# Nanobody variants against an HTH merR-type domain-containing protein

Target, an HTH merR-type domain-containing protein from Bacillota: MTLLEMSREYGASAEIIHARVVELRAMERAQTDGEAARRLRRRVAELMPMWREMRELAALTARYYERSYHKNEKYTL

Starting nanobody, numbered sequentially along its chain: DVQLVESGGGLVQPGGSLRLSCAASGFTISSYSMGWFRQAPGKEREFIGAISAIIGRTYYAVSEKGRFTISRDNSKNTLYLQMNSLRPEDTAVYYCAASRIPFLARSEDLYEYWGQGTLVTVSS

All structures and outcomes here come from a model's predictions, not from measurements.

## CDR3 and the target's helices

Problem: In round 1, how does the starting design respond to I101->P/D109->N, both in the binder's CDR3 loop?

Solution: It falls far behind in the prediction, so the start remains the working design. Binder I101 originally rests against target S13, I16 and I17, while binder D109 forms salt bridges with target R20 and R43. The variant cannot be placed reliably. Proline constrains the backbone and asparagine removes the charge, and either could be responsible.

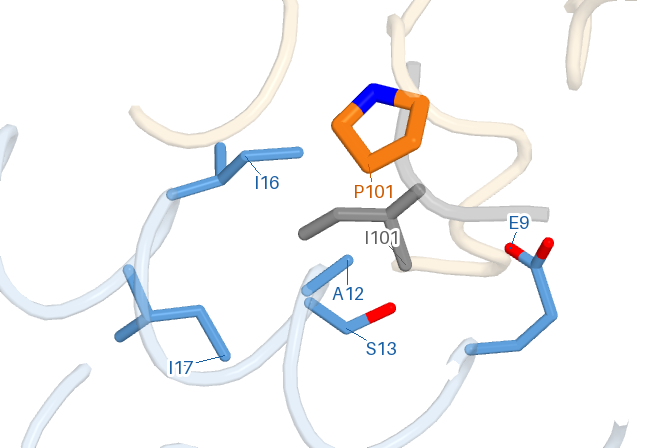
I101->P is overlaid on the earlier pose near target S13, I16 and I17, with the old side chain gray, the new one orange and target residues blue. The close-ups each come from a single predicted structure, whose polar contacts are dashed; the discussion ignores those that don't recur across predictions.

Problem: What does L104->G, also in CDR3, do in round 2?

Solution: It brings a predicted gain and joins the working design. Neither leucine nor glycine keeps a steady contact with the target here, so contacts do not explain the result. Glycine may let the loop settle more comfortably.

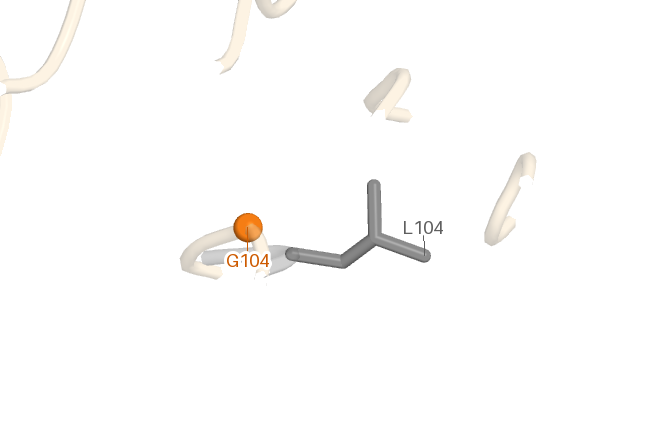
L104->G is shown with no target residue close enough to draw.

Problem: How does the binder fare with F103->A/D109->E in round 3?

Solution: By the model, it is far less likely to bind. In the working design, F103 lies against target E9, Y10 and M54, and D109 pairs with target R20 and R43. The variant has no dependable pose. Alanine removes the ring and glutamate moves the charge outward, but this round cannot separate their effects.

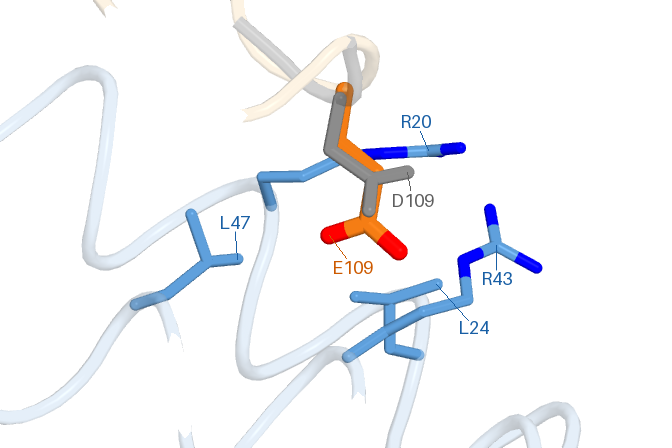
D109->E is overlaid on the earlier pose beside target R20, L24, R43 and L47.

Problem: What follows from the CDR3 replacements F103->L/L110->N in round 4?

Solution: A large predicted loss follows. Binder L110 ordinarily sits against target I17, L47 and M50, a hydrophobic patch that probably suits a polar amide poorly. The binder also gives up its ring beside target Y10, and with both changes the model finds no convincing placement.

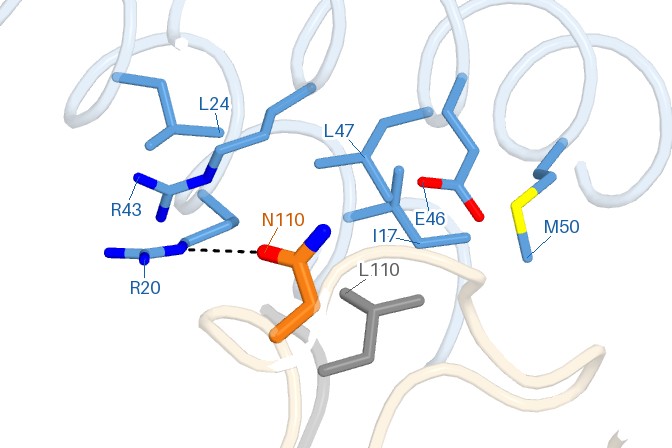
L110->N appears among target residues including I17, L47 and M50.

Problem: Where does I101->T/L110->Q leave the binder in round 5?

Solution: It comes out far behind in the prediction. The original side chains together cover target S13, I16, I17, L47 and M50, whereas the variant's position is uncertain. Both replacements bring polar groups to a mostly oily surface, where shedding their water is probably costly.

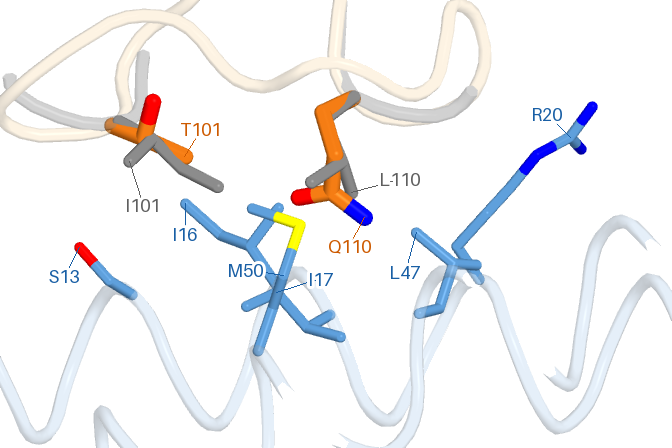
I101->T/L110->Q is overlaid on the earlier pose near target I16, I17, L47 and M50.

Problem: What happens in round 6 with binder F103->L alone?

Solution: The result is a predicted loss, and F103 stays. Phenylalanine reaches target E9, Y10 and M54, but leucine only grazes Y10. Hydrophobic character alone seems insufficient here, and the broad, flat ring probably matters.

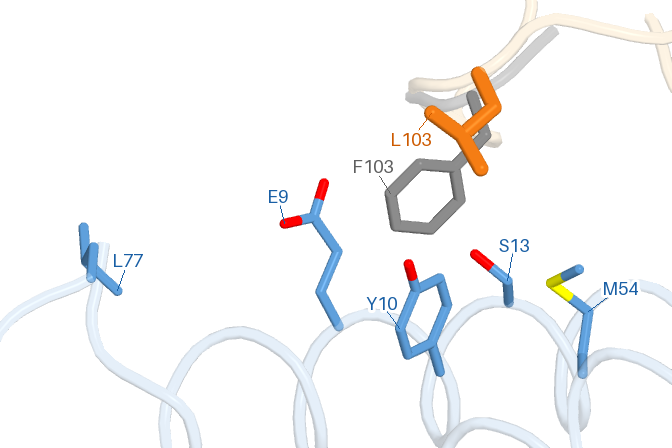
F103->L is shown with target E9, Y10, S13 and M54.

## The flanks and center of CDR3

Problem: How does round 7 turn out, with S107->A/E112->A in the binder?

Solution: The pair comes out ahead in the prediction, and both replacements are carried forward. Binder S107 only brushes target L47, whereas A107 nestles against it, plausibly because a methyl group suits leucine better than a hydroxyl does. Position 112 has no lasting target contact before or after.

Elsewhere, binder I101 and A105 gain target M50, and binder F103 gains target S13. Binder I101, P102 and L110 lose their packing against target I17, E9 and M50, respectively. Neither replacement can be credited alone.

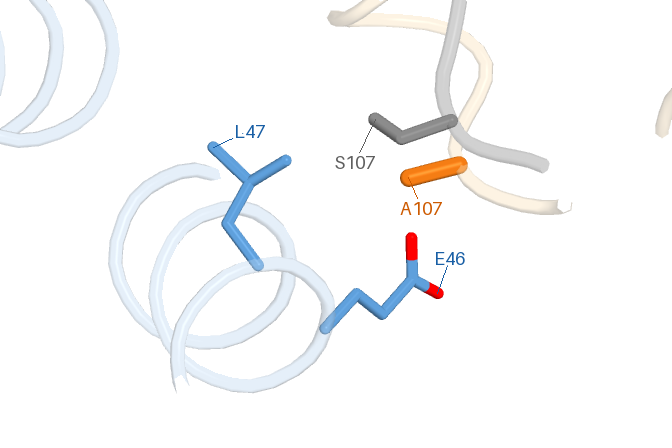
S107->A is shown beside target E46 and L47.

Problem: What is the effect of binder I101->V in round 8?

Solution: The variant is less likely to bind, by the model. Valine, one carbon smaller, keeps target S13 and I16 but no longer reaches M50, which suggests that isoleucine's extra length is useful. Nearby contacts rearrange too: binder L110 picks up target M50 as binder A105 loses it.

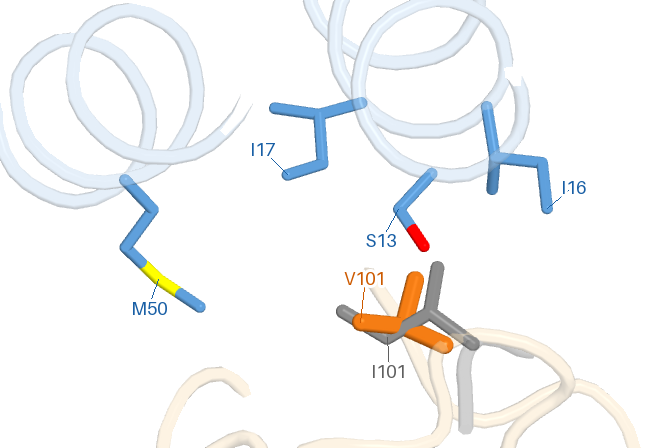
I101->V appears with target S13, I16, I17 and M50.

Problem: In round 9, what does F103->L do now that the working design contains A107 and A112?

Solution: This time the predicted loss is large. Leucine retains target Y10 and M54 but gives up E9 and S13. The pose shifts, and binder R100 and I101 come away from target I16 and M50, respectively. The ring may therefore help position its neighbors as well as cover the helix.

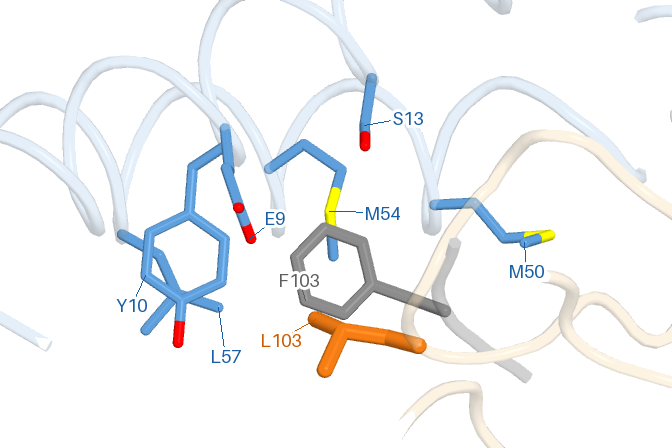
F103->L is shown among target E9, Y10, S13, M50 and M54.

Problem: How do the adjacent CDR3 replacements R100->I/P102->L perform in round 10?

Solution: They put the binder far behind in the prediction. Isoleucine touches target I16 as arginine does, and leucine presses against target E9, where proline only skims E9 and S13. These contacts do not account for the loss. The missing charge or a looser backbone might.

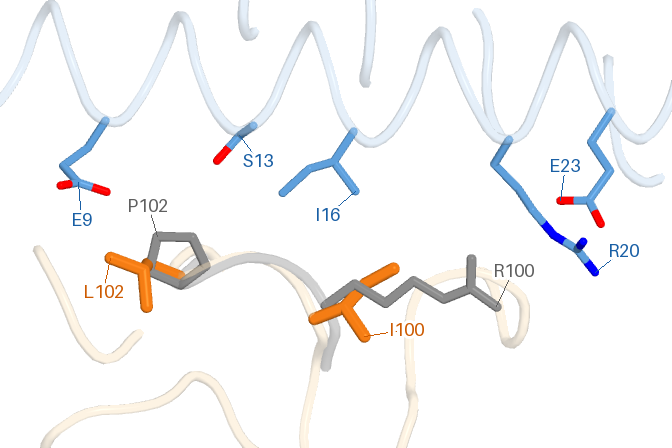
R100->I/P102->L appears near target E9, S13, I16 and R20.

Problem: What does binder D109->E do by itself in round 11?

Solution: Binding becomes far less likely, by the model. Aspartate lies against target R20 and L47 and makes salt bridges with R20 and R43, but with glutamate no reliable pose emerges. Since the charge is unchanged, the extra methylene probably spoils the fit to the arginines.

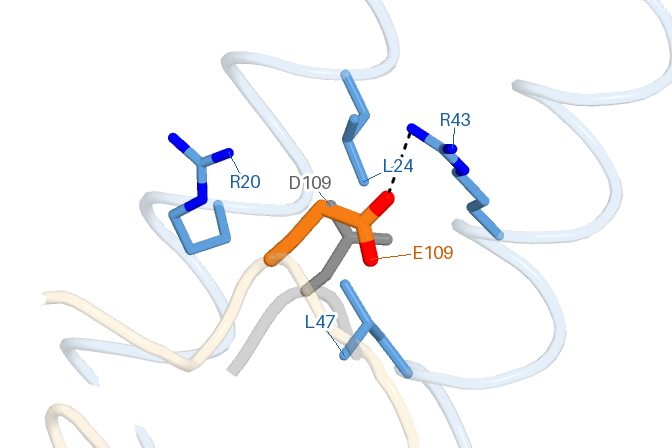
D109->E is shown with target R20, L24, R43 and L47.

## CDR2 and the target's N-terminal end

Problem: In round 12, what comes of I55->G in the binder's CDR2 loop?

Solution: It yields a predicted gain and enters the working design. Position 55 makes no persistent target contact in either form, but neighboring binder I54 now meets target M1 and E9. Binder I101 also regains target I17, while binder R100 and A105 lose target I16 and M50, respectively. Glycine's flexibility may allow I54 to approach the target.

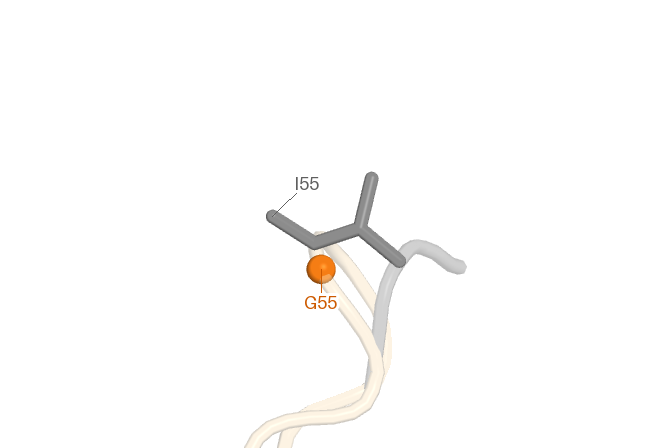
I55->G is shown without target residues, as none lies near enough.

## CDR3 positions 101 to 103 and their surroundings

Problem: How does the binder take to I101->Y/F103->M in round 13?

Solution: It suffers a large predicted loss. In the working design, I101 fits against target S13, I16, I17 and M50, and F103 against target M6, E9, Y10 and M54. The model cannot settle on a placement for the variant. Tyrosine may crowd the first site, and flexible methionine may fill the second poorly.

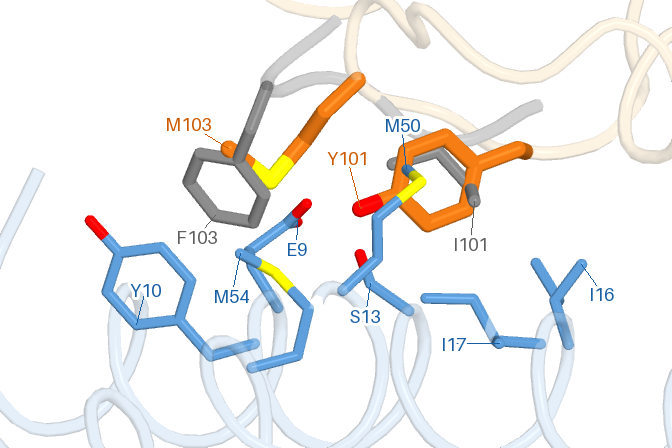
I101->Y/F103->M appears with target Y10, I16, I17, M50 and M54.

Problem: What does round 14 show for binder P102->S?

Solution: Serine comes out behind in the prediction. It adds a hydrogen bond to target E9, which proline hardly touches, and binder L110 gains target M50. However, binder I101 loses target M50 and binder F103 loses target M54. Proline's rigidity may hold these two neighbors in place, and that seems worth more than the new bond.

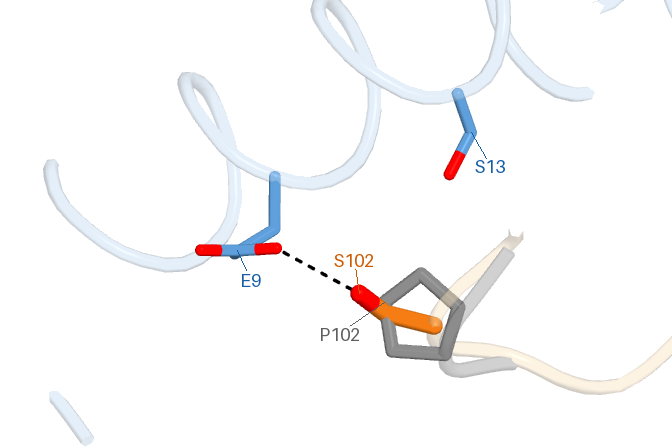
P102->S is shown beside target E9 and S13.

Problem: And what of P102->F at the same binder position in round 15?

Solution: The model rates it far less likely to bind. Phenylalanine reaches target M1 and E9, and a backbone hydrogen bond forms with target S13. Meanwhile binder I54 and F103 both lose target E9, and binder I101 loses target M50. The bulky ring appears to make its contacts at the expense of existing ones.

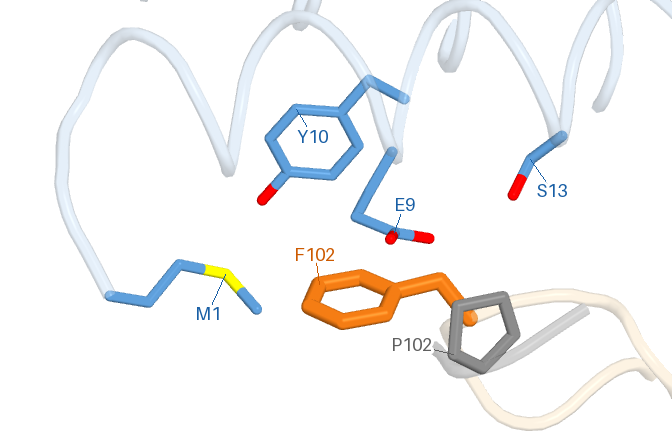
P102->F appears with target M1, E9, Y10 and S13.

Problem: How does binder I101->S compare with the working design in round 16?

Solution: It trails far behind in the prediction. Serine forms a hydrogen bond with target S13 but gives up isoleucine's contacts with target I16, I17 and M50. New packing by binder P102 and A107 does not make up the difference, suggesting that this site needs nonpolar bulk.

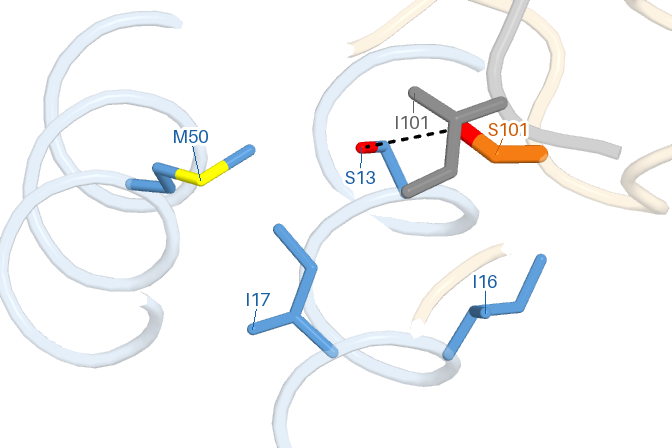
I101->S is shown against target S13, I16, I17 and M50.

Problem: What results from the binder replacements F103->N/L110->I in round 17?

Solution: The predicted loss is large. Asparagine leaves target M6, E9 and Y10, making only glancing contact with target E53, M54 and L57. At binder position 110, isoleucine meets target M50 in place of I17 and L47. Losing the ring probably hurts, and the altered branching at 110 may contribute.

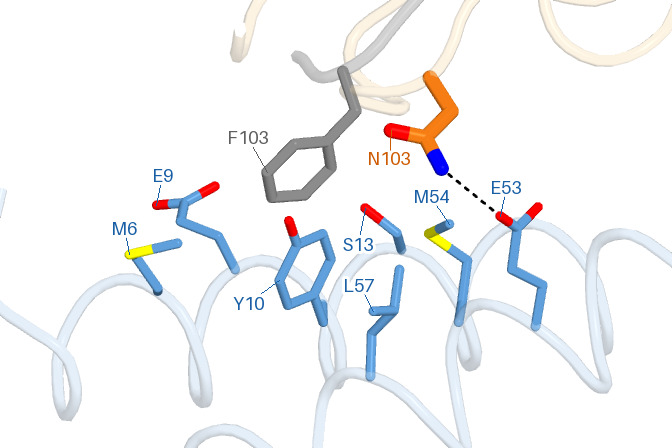
F103->N appears among target M6, E9, Y10, E53, M54 and L57.

Problem: Where does round 18 place a binder carrying I101->H/F103->W?

Solution: The prediction puts it far behind. Of the earlier contacts, histidine keeps only target I17, and tryptophan keeps target Y10 and M54 without M6 or E9. A larger ring evidently need not reach more of the target, though the blame cannot be divided between these replacements.

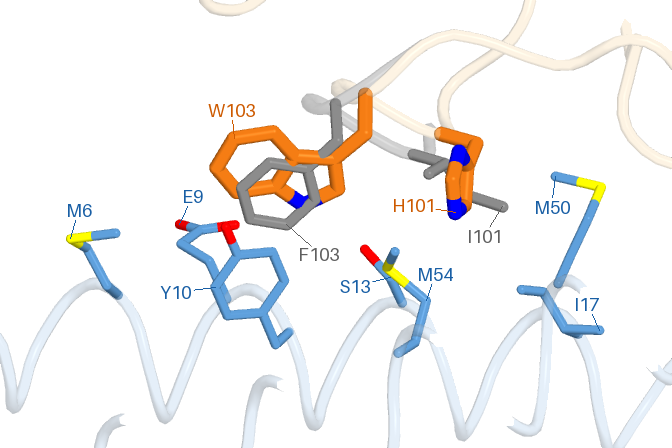
I101->H/F103->W is shown with target Y10, S13, I17, M50 and M54.

Problem: What does binder I101->L, an exchange of isomers, do in round 19?

Solution: It gives a predicted loss, so I101 is retained. Leucine still covers target S13, I16 and I17 but misses M50, and binder F103 loses target M54. With size and hydrophobicity nearly unchanged, the location of the side chain's branch is the likely cause.

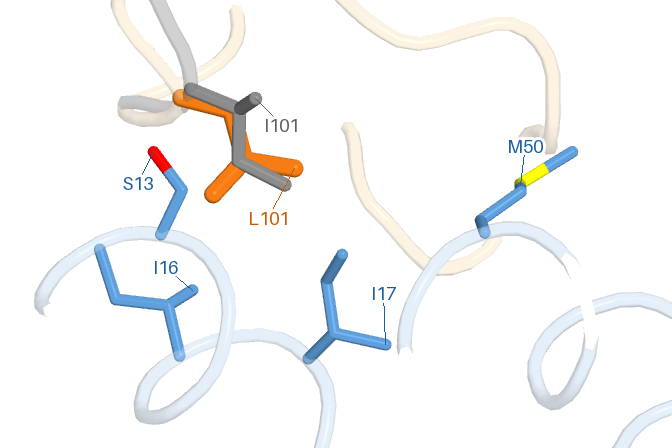
I101->L appears beside target S13, I16, I17 and M50.

## The whole interface

The best design of the series carries I55->G/L104->G/S107->A/E112->A. It comes out far ahead of the start in the prediction, and its interface is modelled with confidence.

Its sequence is: DVQLVESGGGLVQPGGSLRLSCAASGFTISSYSMGWFRQAPGKEREFIGAISAIGGRTYYAVSEKGRFTISRDNSKNTLYLQMNSLRPEDTAVYYCAASRIPFGARAEDLYAYWGQGTLVTVSS

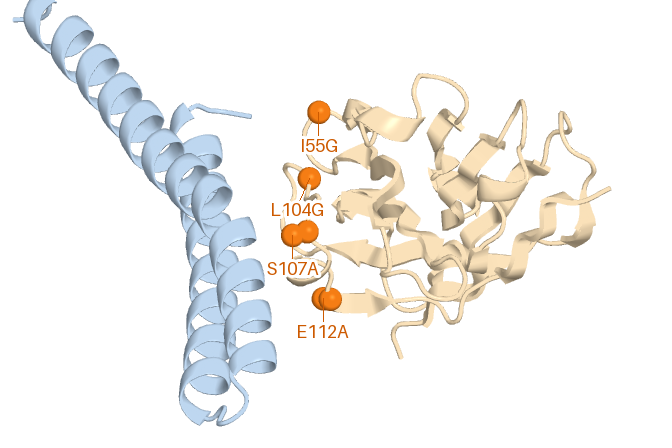
The whole final complex is shown with the target pale blue, the binder pale orange and the side chains that differ from the start as orange spheres.

Against this target, the predictions favor closely fitted hydrophobic side chains alongside a short acidic one. Binder position 101 does best as isoleucine, against target S13, I16, I17 and M50, and position 103 as phenylalanine, against target M6, E9, Y10 and M54. Binder D109 supplies the salt bridges to target R20 and R43. Binder L110 covers target I17 and L47, although its alternatives appear only in paired replacements, and binder I54 extends the interface to target M1 and E9.

Around these contacts, the model prefers proline at binder position 102, glycine at 55 and 104, and alanines at 107 and 112 taken together. It disfavors shortening or rebranching I101, making it polar, removing the ring of F103 and lengthening D109. At binder positions 101 and 102, a new hydrogen bond is not predicted to repay the hydrophobic packing lost along with it.